Engineer: The binder covers a mostly helical face of a HEAT repeat domain-containing protein from Gammaproteobacteria, where aromatic and methionine side chains lie among charged ones.

The target is: MSGLIYRDVHKNEFSDSEVWEAIKNDDREVLILIPMKLGFCHDNWKFTQEVSVRLSEHPDETIRGNSVRGFAYTAMNHGTLEKNIVKPVLLRALKDPSDWVKSCAQDAVDDVNHYMGWRIGTARKNKEREKRFYERRK

The starting 80-residue minibinder is: MRFRSDNATPEELREYAIWLARYLLKVFKDSRVPRLSEEELKETLISYAMEVALRNFPGYDEEFILEVVKEAVEEVLAEE

Co-folded model of the target and the binder:
């Protein structure tokens, strides 16, 4: 049988209203999938960005980490993000109390910088290098 | 950051599809999502890759893109 339905298997699983309903109901099993589903499959990059911003504040580290990686998927798939919205979220995630979320954030920063031509997080790295330099002189 | 898709050769499409399949496989491995069977994973990788490839290569037939994507996903999964 032809595989013509492959392109639609996951695209229509969540309408925009179903995404907001899952957030309202705090449906963890759905929310862990939302960032990759929207990032790769959803046509509206701005909606996808908004959902990732909202989920980046979730108390569950898996949801937070997946949401910040979602920015990378949107950047790769659409080539468009709003820097003034995404940058502060990524910077906060780089300082997340979860080591796993920090790792997700670093992956996302690397990819977003690559696809968008941005330089998020380079000032923080320089400040850390300066701090280590001065600490050695003590 | 846009692909130069309007002039892509079939070989460039194949190389892109292989890269995309590897990227998607890594996403599924790294995202702490429920484990998929081998067949479910293959179907899901093909489905996700098709969504991306159709957007980035609008000048190619969908059926041709599907053939290339299927082969790429199969190749990537065989490397595992």
């Amino acid at each position: 049988m032809s595989g013509l339905i492959y392109r639609d298997v996951h695209k229509n699983e969540f309408s925009d209203s179903e995404v907001w309903e899952a957030i309202k109901n705090d449906d963890r099993e759905v929310l862990i999938l939302i960032p990759m589903k929207l990032g790769f499959c959803h046509d509206n990059w701005k909606f996808t960005q908004e959902v990732s911003v909202r989920l980046s504040e979730h108390p569950d580290e898996t949801i937070r980490g997946n949401s910040v990686r979602g920015f990378a998927y949107t950047a790769m798939n659409h080539g468009t993000l709003e820097k003034n919205i995404v940058k502060p979220v990524l910077l906060r995630a780089l300082k997340d109390p979860s080591d796993w979320v920090k790792s997700c954030a670093q992956d996302a920063v690397d990819d977003v910088n690559h696809y968008m031509g941005w330089r998020i997080g380079t000032a923080r790295k320089n400040k850390e290098r300066e701090k280590r330099f001065y600490e050695r002189r003590k | 950051m846009r692909f130069r898709s309007d002039n892509a050769t079939p070989e460039e499409l194949r190389e892109y599809a292989i890269w995309l399949a590897r990227y998607l496989l890594k996403v599924f491995k790294d995202s702490r999502v429920p484990r998929l069977s081998e067949e479910e994973l293959k179907e899901t990788l093909i489905s996700y890759a098709m969504e991306v490839a159709l957007r980035n290569f609008p000048g190619y037939d969908e059926e041709f893109i599907l053939e290339v994507v299927k082969e790429a996903v199969e190749e990537v999964l065989a490397e595992e």

How do they fit together?

Analyst: The binder's first helix lies across target M36, F40, Y73 and M76. The following loop reaches target E61 and W100, and the second helix runs past F40 and C41. All structures and binding changes here are computed predictions, not observations.

Engineer: What happens with binder mutations R32Y and L54I?

Analyst: The calculation strongly disfavors them. In the loop, R32 forms a salt bridge with target E61 and rests against T62 and W100. Tyrosine gives these up for target I32. Position 54 keeps touching target R7, so the loop change is the likelier cause.

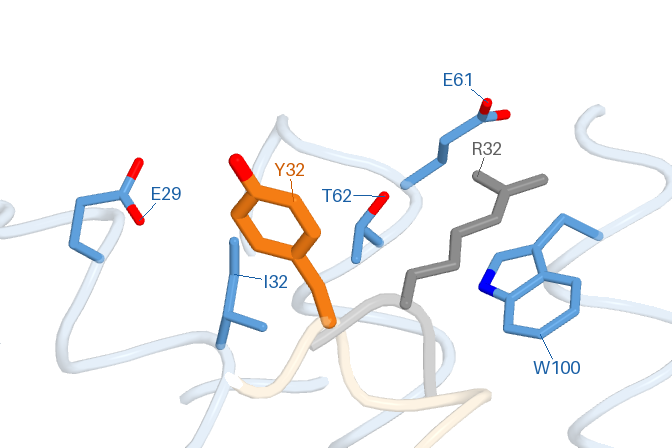
R32Y near target I32, E61, T62 and W100, with the old side chain gray, the new one orange and target residues blue. Only one of the repeated predictions is pictured each time, with dashes for its possible hydrogen bonds; some don't hold up in repeat predictions, and the text doesn't count them.

Engineer: And L20I, K26E and R32H?

Analyst: The modelled interface deteriorates sharply. H32 keeps target W100 but loses E61 and T62, plausibly because histidine is shorter and mostly uncharged. Binder positions 20 and 26 have little target contact before or after.

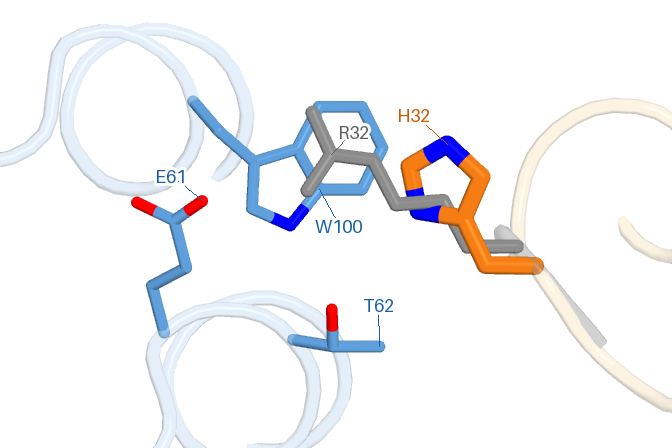
R32H beside target E61, T62 and W100.

Engineer: What about L20Y with P34F?

Analyst: This variant is heavily disfavored. In the first helix, L20 only grazes target M76, whereas tyrosine meets F40 and M76 and hydrogen-bonds to N77. F34 reaches target Y6. However, binder R55 loses its hold on N77, and removing proline may loosen the loop, perhaps outweighing the gains.

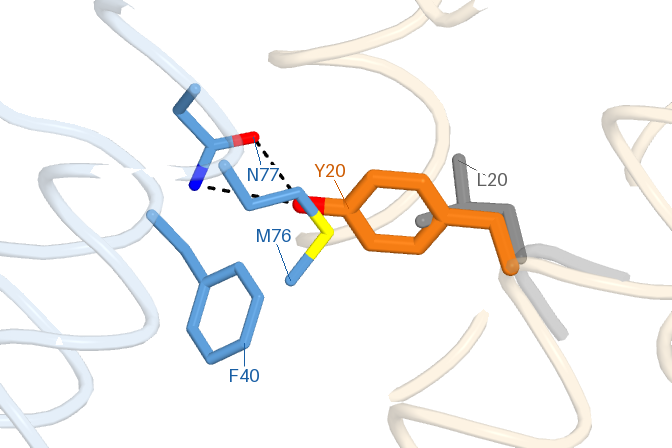
L20Y with target F40, M76 and N77.

Engineer: How do M1A, R32K and E51I fare?

Analyst: The modelled interface deteriorates. Lysine preserves the bridge to target E61 and the packing on T62 and W100, I51 still touches C41, and M1 had little contact to lose. Nearby backbone hydrogen bonds rearrange, but the contacts offer no clear explanation.

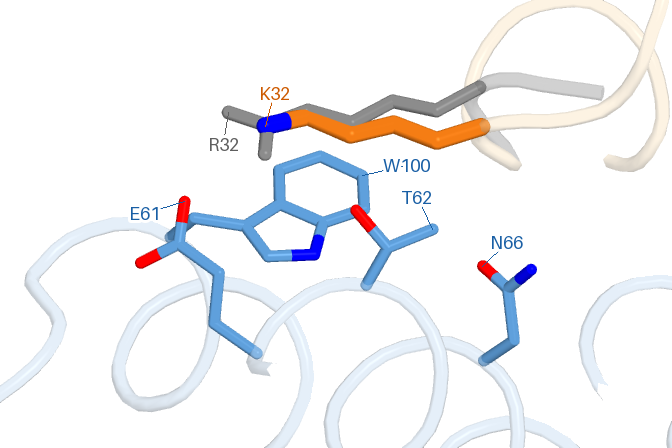
R32K among target E61, T62, N66 and W100.

Engineer: Suppose we take D30W and Y48T.

Analyst: The calculation disfavors them. Y48, in the second helix, spans target H10, M36, K37, F40 and C41, while little threonine reaches only F40. W30 keeps the backbone hydrogen bond to target R69 and adds packing, so the emptied space at 48 is the likelier problem.

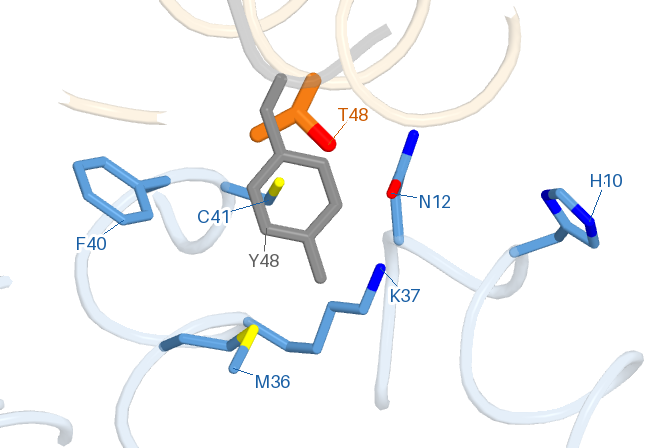
Y48T with target H10, M36, K37, F40 and C41.

Engineer: What do R32F, I46F and Y48E do?

Analyst: They are strongly disfavored, and the binder cannot be placed reliably, so its new contacts are unknown. Removing the partner of target E61 and putting a charge against M36 and F40 could both hurt. The effect of enlarging I46, which lay against target Y6, is unclear.

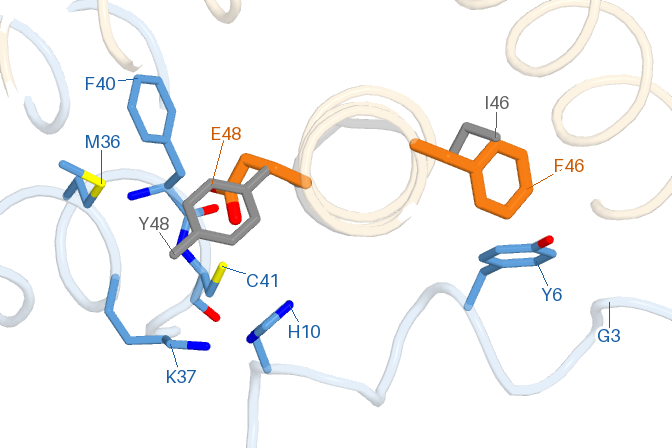
Y48E and I46F laid onto the earlier design's pose, near target Y6, M36 and F40.

Engineer: And F28I with S31N?

Analyst: The modelled interface gets worse. F28 lies against target M36, which isoleucine scarcely reaches. N31 trades serine's backbone hydrogen bond to target N66 for packing there and a bond to Y73. Binder Y23 also loses target Y73 and D111, suggesting that the first helix sits less snugly.

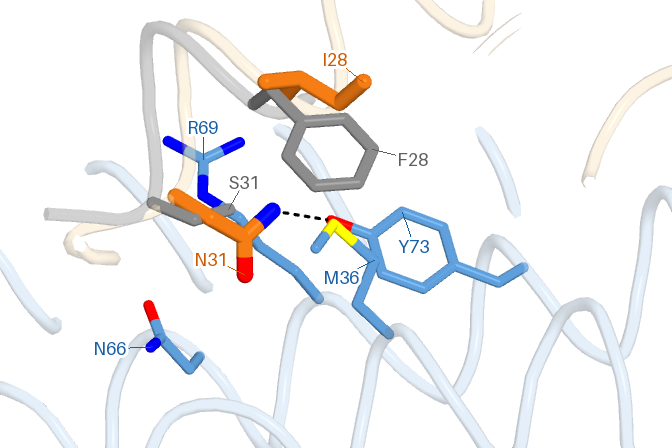
S31N and F28I near target M36, N66 and Y73.

Engineer: What comes of R32F with Y48W?

Analyst: There is a large deterioration in the modelled interface. F32, like tyrosine, leaves target E61, T62 and W100 for I32. W48 keeps M36, K37 and F40 but loses H10 and C41. Tryptophan may fit poorly, though the loop change could account for the result.

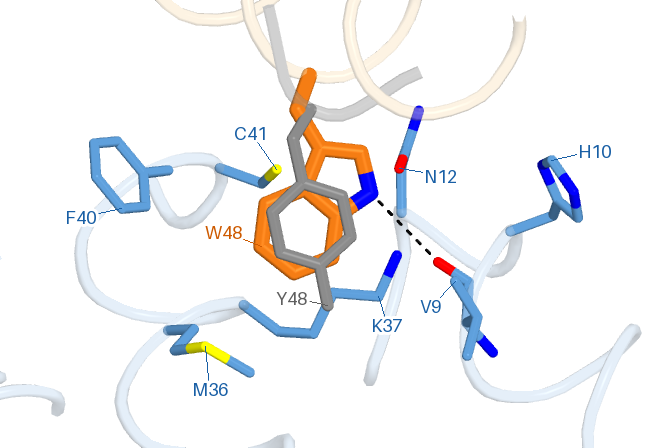
Y48W with target H10, M36, K37, F40 and C41.

Engineer: How about F3Y and L54Y?

Analyst: The calculation is essentially indifferent. Position 3 hardly engages the target, and tyrosine at 54 lies against target R7 as leucine does. The starting sequence remains the best design so far.

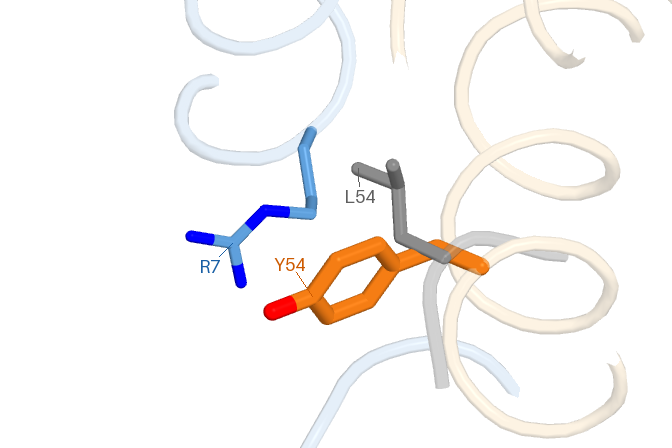
L54Y beside target R7.

Engineer: What about L24I with Y48F?

Analyst: The modelled interface improves, and both mutations carry forward. I24 keeps leucine's contact with target F40. F48 retains M36, K37, F40 and C41, exchanging H10 for N12. A ring without a hydroxyl may suit this largely nonpolar patch, but neither mutation is tested alone.

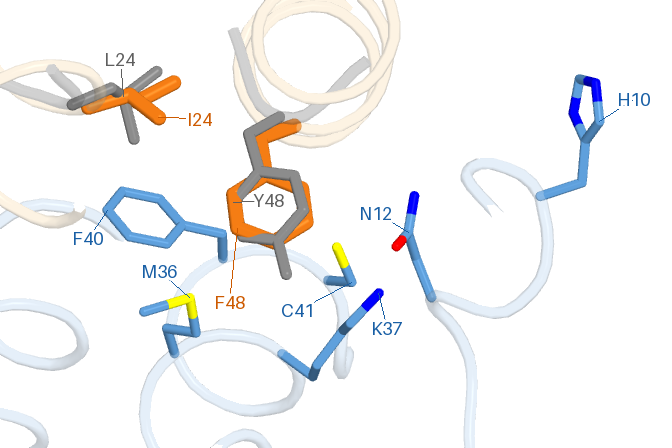
Y48F and L24I near target H10, N12, M36, F40 and C41.

Engineer: On that design, what do Y23I and E43I do?

Analyst: They are heavily disfavored by the calculation. Binder Y23 packs against target F40, Y73 and M76 while its hydroxyl bonds to D111. Isoleucine keeps only M76. I43 gains target V9, which apparently cannot make up for the missing ring and hydrogen bond.

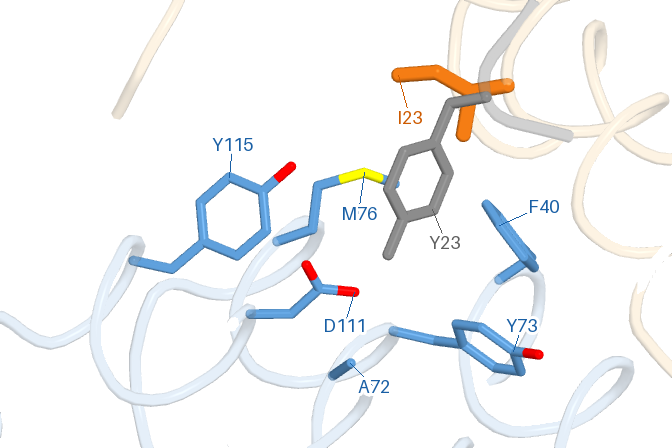
Y23I with target F40, Y73, M76 and D111.

Engineer: And F3M, V27A and D30T?

Analyst: The calculation favors this variant, making it the best design so far. A27 lets go of target M36 but keeps F40 and Y73. T30 replaces a salt bridge to target R69 with a backbone hydrogen bond and removes a negative charge near D107. Position 3 stays clear of the target. Less bulk and less repulsion may let the helix settle, though the contributions cannot be separated.

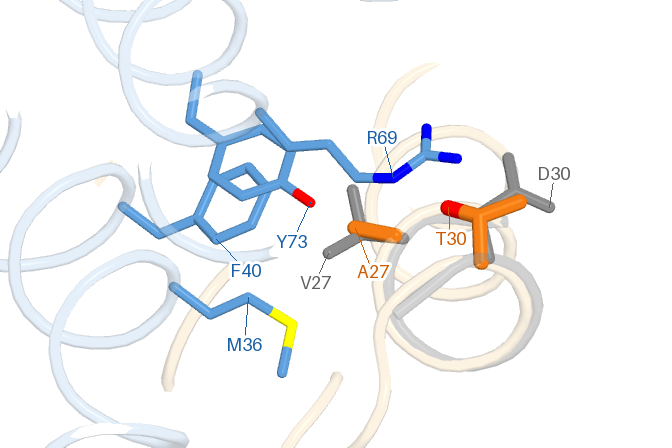
V27A and D30T near target M36, F40, R69 and Y73.

Engineer: From there, what about T30V and E40N?

Analyst: The modelled interface is about as good as before, and neither mutation is kept. V30 packs against target R69 in place of the backbone bond, suggesting that threonine is not essential. Binder position 40 makes no lasting contact either way.

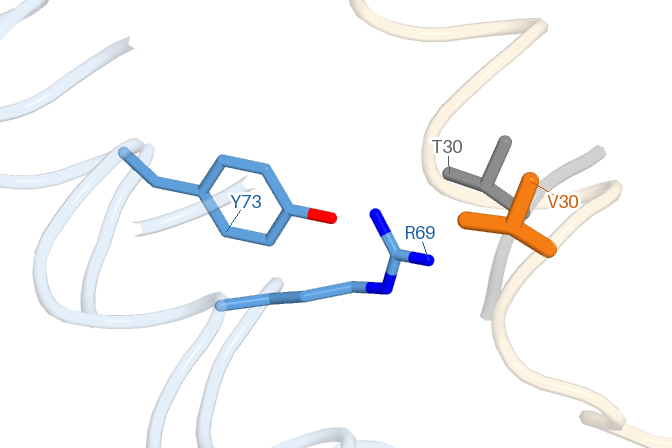
T30V beside target R69 and Y73.

Engineer: How do F28M, S31K and R32E fare?

Analyst: They are disfavored. M28 still touches target M36. K31 gives up M36 and Y73 to take over E61, T62 and W100, while E32 pairs with target R28 and bonds to T62. Binder T30, V33 and P34 lose contacts, so relocating the positive charge may distort the loop.

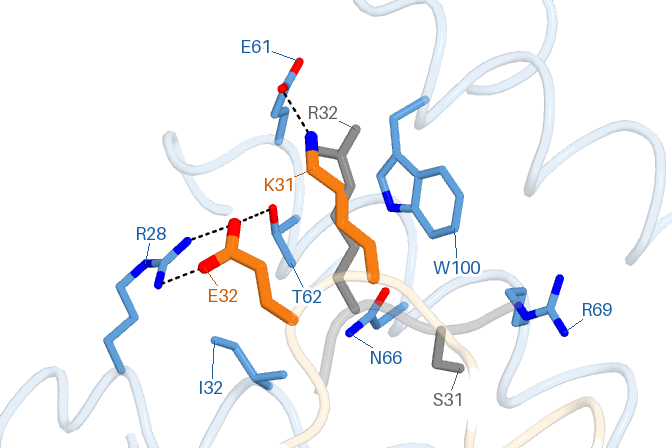
R32E and S31K near target R28, E61, T62 and W100.

Engineer: What happens with R32M and V52L?

Analyst: The modelled interface deteriorates. Methionine keeps target T62, W100 and the backbone bond to N66, but cannot form the salt bridge with E61. L52 adds target M76, while nearby binder R55 loses H42 and H78. Either change could contribute.

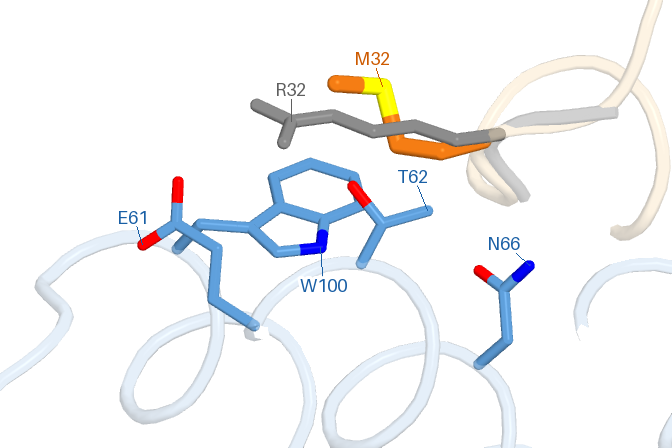
R32M among target E61, T62, N66 and W100.

Engineer: And M1Q, A27E and R32Q?

Analyst: The calculation disfavors them by a wide margin. Q32 keeps its packing but loses target E61. E27 gains a salt bridge to target R69 and a hydrogen bond to Y73, yet loses F40 and brings negative charge near D111, probably a poor trade. Position 1 loses only glancing contacts.

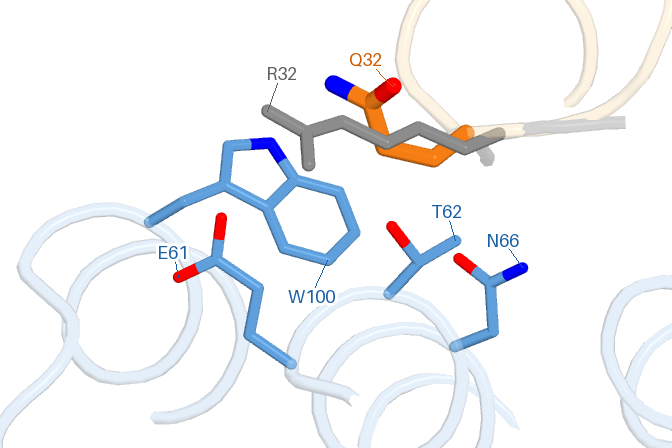
R32Q with target E61, T62, N66 and W100.

Engineer: Which design comes out best overall?

Analyst: The one carrying F3M, L24I, V27A, D30T and Y48F. It is favored over the start, and its interface is predicted with confidence.

Its sequence is: MRMRSDNATPEELREYAIWLARYILKAFKTSRVPRLSEEELKETLISFAMEVALRNFPGYDEEFILEVVKEAVEEVLAEE

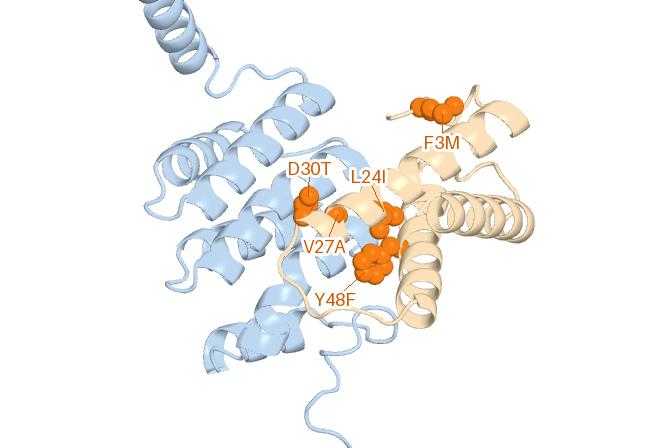
The final complex, with the target pale blue, the binder pale orange and side chains that differ from the start as orange spheres.

Engineer: So what does this target want from a binder?

Analyst: The predictions favor nonpolar cover over target M36, F40, Y73 and M76. On the binder, that means phenylalanine at 28 and 48, an aliphatic residue at 24, a small one at 27, and tyrosine at 23, whose hydroxyl also reaches target D111. A compact, neutral residue suits 30.

Around that patch, they favor binder R32 pairing with target E61 and lying against W100, and binder R55 holding target D43 and N77. Every variant replacing R32 does worse, even with lysine, although each carries other mutations too.

The predictions argue against losing the rings at 23 and 48, placing acids at 27 or 48, and adding contacts at the expense of those already holding the loop and helices in place.